The target was a phage tail protein from Hyphomicrobiales, or possibly a single domain of it.

Target sequence: MQVTIPSAIVRVEQEDVTLELICFWHLMKVLKDRDSAARVTGYVEATAIANAHLVPTILLPFGATVILPEFEVVSSGPQTRRLWD

The starting design was an 81-residue minibinder with three helices: SFREKLEIFAKLVYQIYKATRKFSERMGLSEDEIRRLMLSAFKRAYSIFVKRFGDSPEIREIGEIGMRLLQIYYNVILALQ

This is the structural model for those sequences.
């Protein structure tokens, strides 16, 4: 099943937030399924490209504006790489 | 120096841990969700590090140390739940 993640602009309103967490929260709201949101690949990378000025930091500055791009989620087979196993 | 670079990267890895721990405390993340979020952030942190210092055997060694540290932090988060 193919789902389009809509674009959005969000503001960092908490300390100790990463780009990954912002992306995960957005995906959860759109997909309404945590397992599906956790399995999406490529969205963090697309978001990093859209916010190149923020990429050099792991913790996003409080008050920063994050652009969440439009993105097509395409379901492909299971990930072939397993870590810590 | 090697030590200075290691400290820089270890700080990035700690930031991943701190943010993920706090988020998990609020949202009740599963083991799989924590692992995926931490590994995704680590990949980006390593990319930042490589862009800053170049790709070399020294930098790859620091990346390997950081991955072991990330795994320790992952287990700490799980133990706290």

The site on the target included a helical face bearing Glu20, Leu21, Phe24 and Trp25, with Asp16 in an adjoining loop and Arg34 and Ala38 nearby. It also took in the loop from Pro56 to Leu59 and the C-terminal tail around Leu83 and Trp84. All structures and binding effects described here were predicted by computation, and none was measured in the laboratory. Each variant was made from, and compared with, the working design, meaning the best one up to that point.

The first variant had glutamate in place of Gln15 and lysine in place of Ala19, both in binder helix 1, and it underperformed the starting design by a wide margin in silico. Gln15 had packed against the target's Ile58 and Leu59, while Ala19 had only grazed Asp16, Thr18, Leu21 and Leu59. The variant could not be placed reliably on the target. A long, charged lysine may have fitted poorly in alanine's partly hydrophobic surroundings, but the two substitutions were not separated.

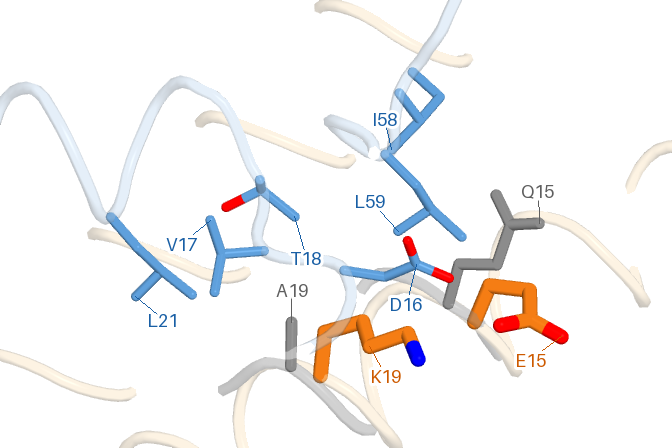
Glutamate in place of Gln15 and lysine in place of Ala19 near target Asp16, Leu21, Ile58 and Leu59, with old side chains in gray, new ones in orange and target residues in blue. Here and below, any dashes link polar atoms that lie close in one sampled model; the discussion ignores those that don't recur across predictions.

Glutamate in place of Leu39, in helix 2, was predicted to impair binding. Leucine had rested against Leu83 and Trp84 of the target's tail, whereas glutamate made no lasting contact. In this setting, the loss of hydrophobic packing apparently went uncompensated.

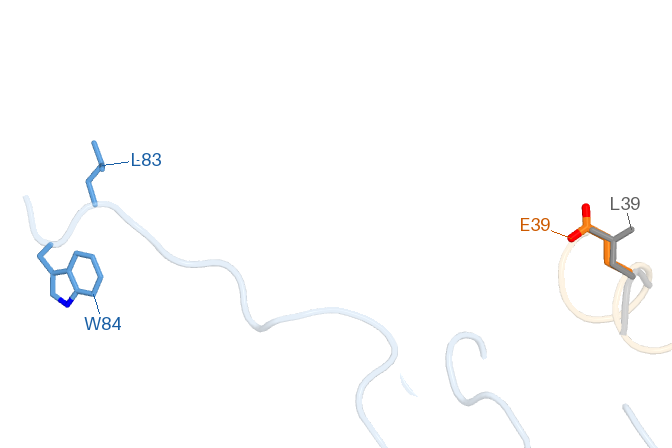
Glutamate in place of Leu39, shown with target Leu83 and Trp84.

Lysine in place of Gln71, in helix 3, left predicted binding essentially unchanged. Both side chains lay against the target's Trp84, suggesting that the methylene groups of either could serve, whatever the charge at the tip. The starting design remained the working design.

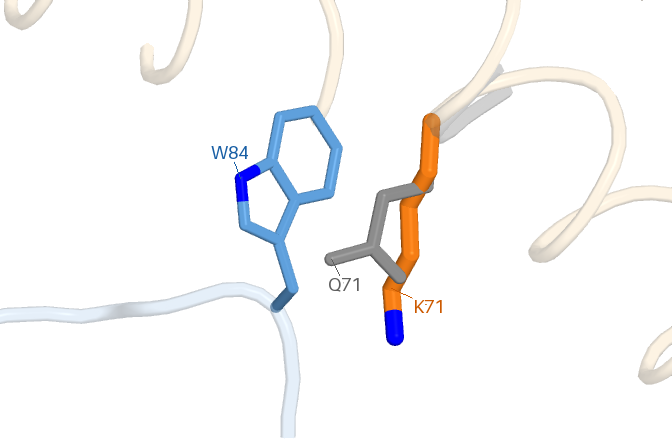
Lysine in place of Gln71, beside target Trp84.

A helix 2 variant with glutamine in place of Glu33 and valine in place of Ala45 was expected to hurt binding. Glu33 had packed against the target's Phe24 and Arg34 and formed a salt bridge with the latter. Glutamine still touched Arg34 and hydrogen-bonded to target Asp35, but lost the salt bridge and the Phe24 contact. Valine, like alanine, met target Ile58.

Neighboring contacts also shifted. The binder's Gly28 lost its backbone hydrogen bond to target Arg34, and its Leu37 left target Glu20, although Met27, Leu29 and Arg36 of the binder gained packing. The missing charge pair was a plausible cause, but a contribution from valine could not be excluded.

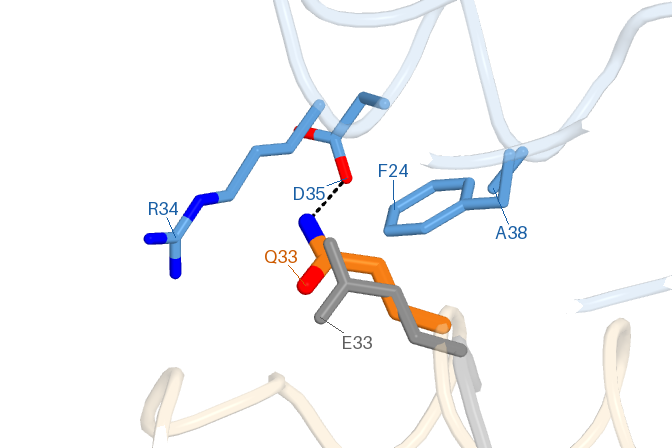
Glutamine in place of Glu33, with target Phe24, Arg34, Asp35 and Ala38.

With valine in place of Leu39, the binder underperformed in silico. Valine touched the same target residues as leucine, Leu83 and Trp84, so the contacts alone did not explain the result. Its shorter reach and lower helix propensity may have mattered.

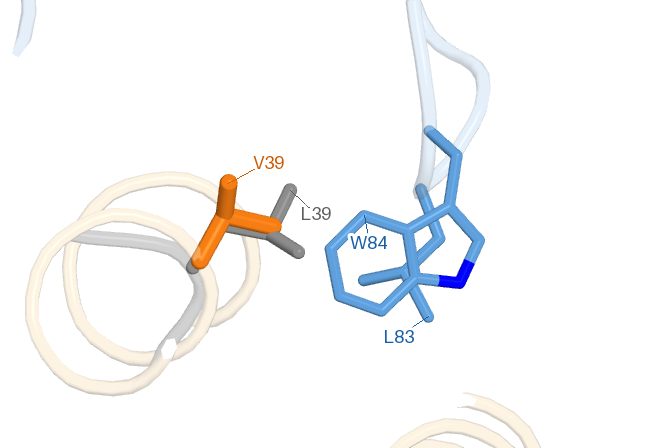
Valine in place of Leu39, next to target Leu83 and Trp84.

Glutamate in place of both Lys22 and Ile48 was predicted to impair binding severely. Lys22, in helix 1, had formed a salt bridge with the target's Asp16, and Ile48, in helix 2, had packed against target Pro56, Thr57 and Ile58. No dependable arrangement of the complex emerged. One substitution would have set like charges together and the other would have put a charge on a largely nonpolar patch, so either could have been responsible.

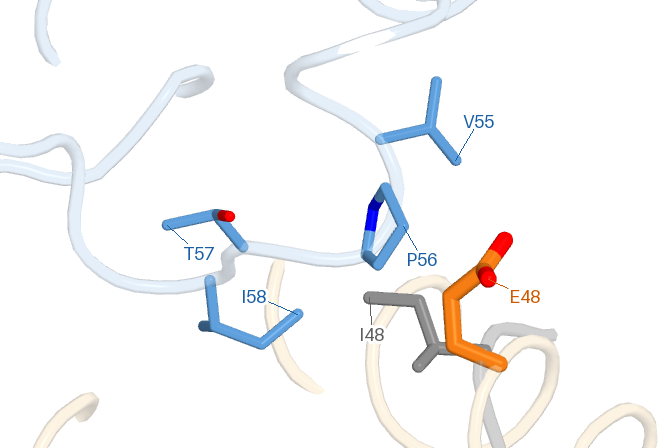
Glutamate in place of Ile48, with the target segment from Val55 to Ile58.

Alanine in place of Arg35, together with glutamate in place of Leu39, outperformed the starting design in silico. Arg35, in helix 2, had only brushed the target's Leu83, whereas alanine packed against Arg82 and Trp84. Glu39 retained leucine's contacts with Leu83 and Trp84, added packing against Arg82, and hydrogen-bonded to target Gln79 and the backbone of Leu83. Elsewhere on the binder, Asp32 gained a salt bridge with target Arg82, Arg36 a hydrogen bond to Ser76, and Lys43 packing against Leu83.

Because Glu39 alone had been unfavorable, its fit evidently depended on position 35. Removing a bulky, positive side chain probably let the target's arginine-bearing tail settle against the helix. Alanine was not tested alone, and both substitutions entered the working design.

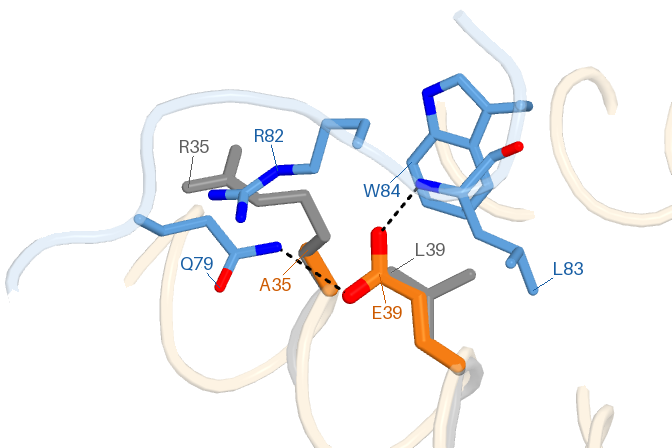
Alanine in place of Arg35 and glutamate in place of Leu39, with target Gln79, Arg82, Leu83 and Trp84.

Histidine in place of Ile16, combined with aspartate in place of Glu39, was expected to hurt binding substantially. Ile16, in helix 1, had been in marginal contact with the target's Ile58, while Glu39 had supplied packing and hydrogen bonds to the tail. The variant's position on the target was left uncertain. The shorter aspartate may have failed to reach the tail, or histidine may have disturbed packing around helix 1.

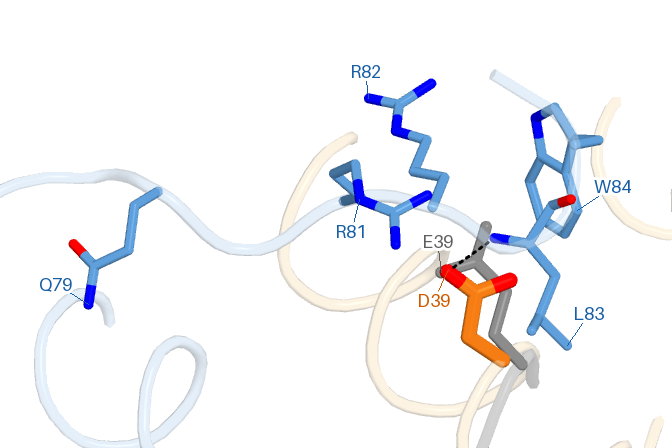
Aspartate in place of Glu39, with target Gln79 and Arg81 to Trp84.

The next variant, with histidine in place of Phe23 and asparagine in place of Ala41, fell far below the working design in silico. Phe23, in helix 1, had lain against the target's Leu21, Phe24 and Trp25, and Ala41, in helix 2, against Glu20. No credible complex was predicted. A more polar ring probably suited that hydrophobic patch poorly, and asparagine may have crowded Glu20, though neither effect was isolated.

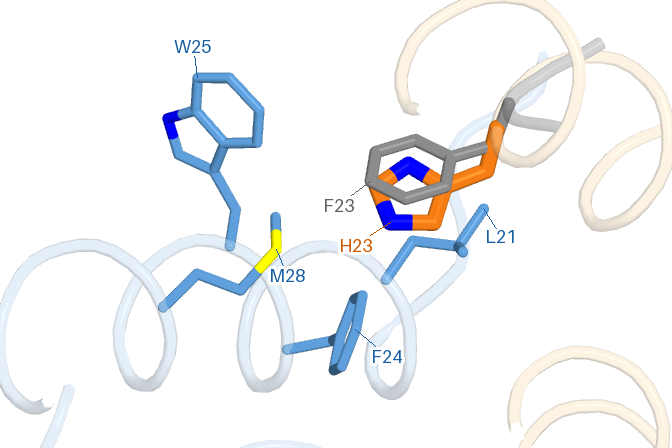
Histidine in place of Phe23, with the variant superimposed on the earlier design's pose beside target Leu21, Phe24, Trp25 and Met28.

Glutamate in place of Gln15, paired with phenylalanine in place of Tyr74, was predicted to improve binding. Residue 15 still packed against the target's Ile58 and Leu59, and residue 74, in helix 3, against Trp84, so the contacts offered no clear explanation. Removing the tyrosine hydroxyl may have suited the tryptophan's surroundings, but neither substitution could be credited individually. Both were carried forward. The tolerance of Glu15 here pointed to Lys19 as the likelier problem in the first variant, although the backgrounds differed.

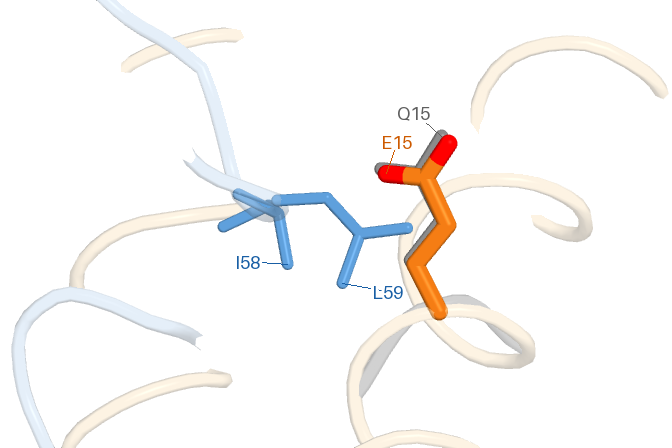
Glutamate in place of Gln15, alongside target Ile58 and Leu59.

Lysine in place of Leu37, in helix 2, caused a large drop in predicted binding. Leucine had packed against the target's Glu20, Leu21 and Phe24, and the lysine variant had no well-defined placement. Although Glu20 offered an opposite charge, the position appeared to need a hydrophobic side chain against Leu21 and Phe24.

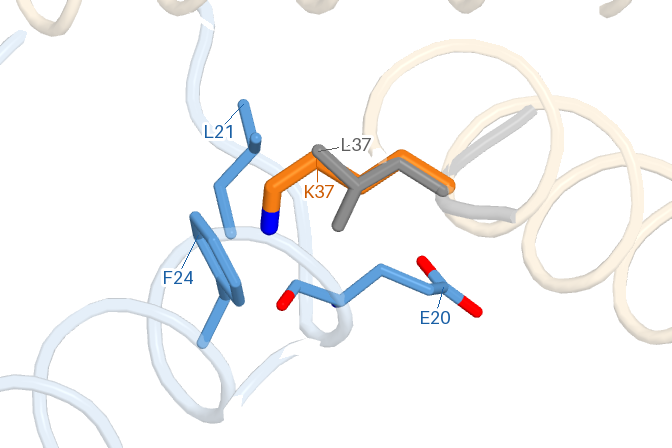
Lysine in place of Leu37, with the variant overlaid on the earlier design's pose near target Glu20, Leu21 and Phe24.

Glutamine in place of Ala35 underperformed markedly in silico. Alanine's packing against the target's Arg82 and Trp84 gave way to glancing contacts with Arg81 and Trp84, and the salt bridge between binder Asp32 and target Arg82 disappeared. As with the original arginine, a longer side chain seemed to hold the tail away.

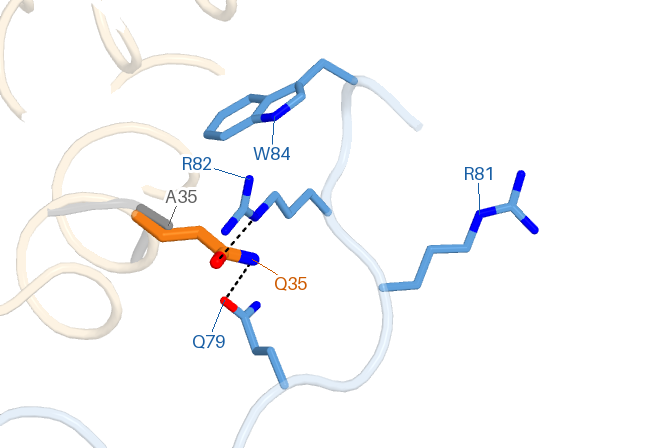
Glutamine in place of Ala35, with target Gln79, Arg81, Arg82 and Trp84.

Lysine in place of Glu31 and methionine in place of Glu33 were together expected to hurt binding greatly. Glu31, in helix 2, had lightly touched the target's Arg82, and lysine made no persistent contact. Methionine packed against target Arg34 but gave up the salt bridge to it and the contact with Phe24. The binder also lost the backbone hydrogen bond from Met27 to Arg34 and the packing of Leu37 against Glu20.

Relieving the like-charge pairing of Glu33 with target Asp35 was evidently not enough to compensate. The losses resembled those seen with Gln33, suggesting a role for the acid at this position, though Lys31 may also have repelled Arg82.

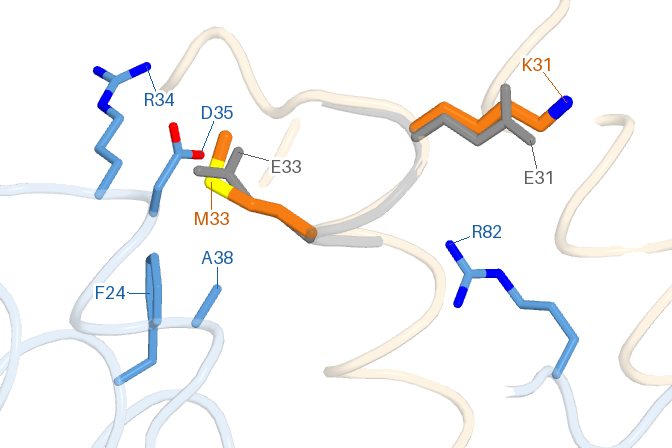
Lysine in place of Glu31 and methionine in place of Glu33, with target Phe24, Arg34, Asp35 and Arg82.

A variant carrying tryptophan in place of Ala35 and tyrosine in place of Gln71 was predicted to impair binding sharply. Both original residues had packed against the target's Trp84, and Ala35 against Arg82 as well, but neither aromatic replacement held a contact. Binder Asp32 lost its salt bridge to Arg82, while Glu15 and Glu33 lost their packing against target Ile58 and Phe24, respectively. The result was consistent with limited room at position 35, although tyrosine may have contributed.

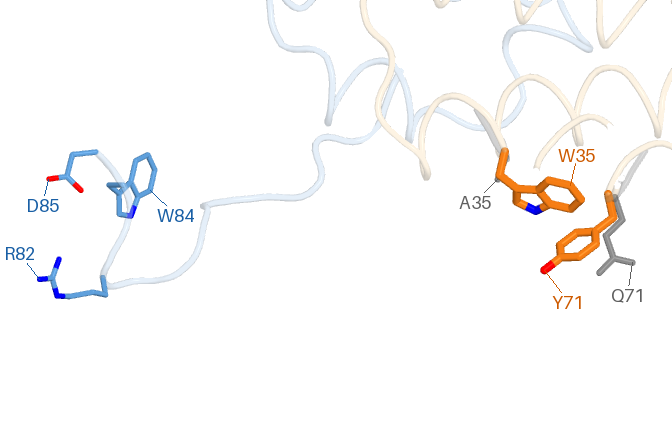
Tryptophan in place of Ala35 and tyrosine in place of Gln71, with target Arg82, Trp84 and Asp85.

With threonine in place of Arg44 and alanine in place of Gln71, the binder underperformed heavily in silico. Arg44, in helix 2, had packed against the target's Leu19, formed a salt bridge with Glu20 and hydrogen-bonded to the backbone of Thr57. The variant could not be positioned with confidence. Threonine lacked the reach and charge to link these target segments, but alanine would also have offered less surface to target Trp84, so the cause remained unresolved.

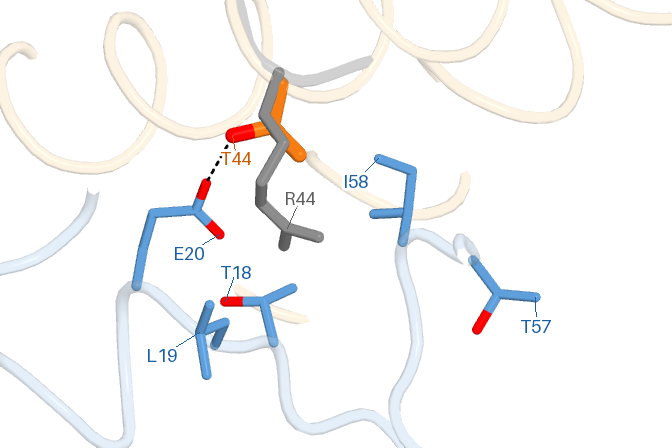
Threonine in place of Arg44, with target Leu19, Glu20, Thr57 and Ile58.

Glutamine in place of Asp32, in helix 2, was expected to hurt binding. The salt bridge with the target's Arg82 was replaced by faint contact with Gln79. Binder Glu31 and Phe74 gained packing against Arg82, and Arg36 hydrogen-bonded to the backbone of target Ala38, but these additions apparently did not offset the lost charge pair.

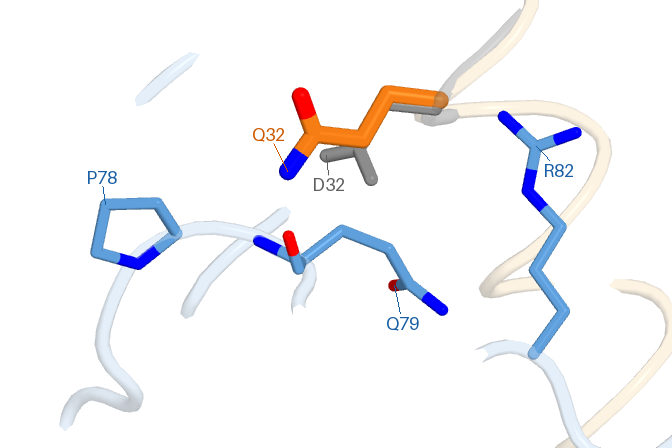
Glutamine in place of Asp32, with target Pro78, Gln79 and Arg82.

Methionine in place of Arg36, also in helix 2, was predicted to improve binding. Arginine had packed against the target's Ala38 and Arg39 and hydrogen-bonded to Ser76, but had brought its positive charge close to that of Arg39. Methionine kept the Ala38 contact and added one with target Phe24. Reduced repulsion and new hydrophobic packing probably outweighed the lost hydrogen bond, and the substitution was retained.

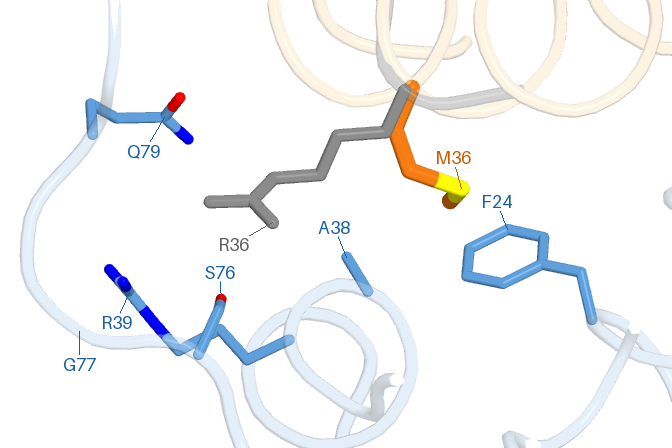
Methionine in place of Arg36, with target Phe24, Ala38, Arg39 and Ser76.

This variant was the best overall. It differed from the starting design by Glu15, Ala35, Met36, Glu39 and Phe74, far outperformed it in silico, and had a confidently predicted interface.

Final sequence: SFREKLEIFAKLVYEIYKATRKFSERMGLSEDEIAMLMESAFKRAYSIFVKRFGDSPEIREIGEIGMRLLQIYFNVILALQ

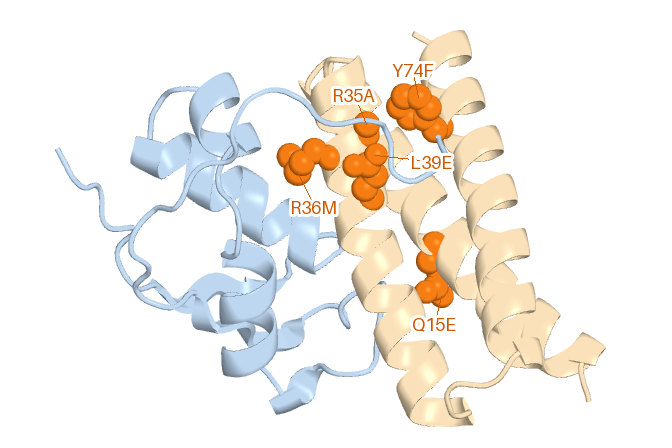
The whole final complex, with the target in pale blue, the binder in pale orange and the side chains that differ from the start as orange spheres.

Overall, the predictions favored hydrophobic binder residues around the target's Leu21 and Phe24, notably Leu37 and Met36, with Phe23 probably serving a similar role. At the target's tail, they favored a small Ala35 paired with Glu39, which hydrogen-bonded to the Leu83 backbone, and an acidic Asp32 opposite Arg82. Binder Phe74 and Gln71 packed against target Trp84, and position 71 also accepted lysine. Variants with paired substitutions gave less direct support for keeping Glu33 opposite target Arg34, Lys22 opposite Asp16, Arg44 between Glu20 and Thr57, and Ile48 against the Pro56 loop.

The predictions argued against larger side chains at binder position 35, a charge at 37, valine at 39, Glu39 alongside Arg35, and removal of the acid at 32. They also favored keeping the binder's positive charges away from the target's Arg39 and Arg82.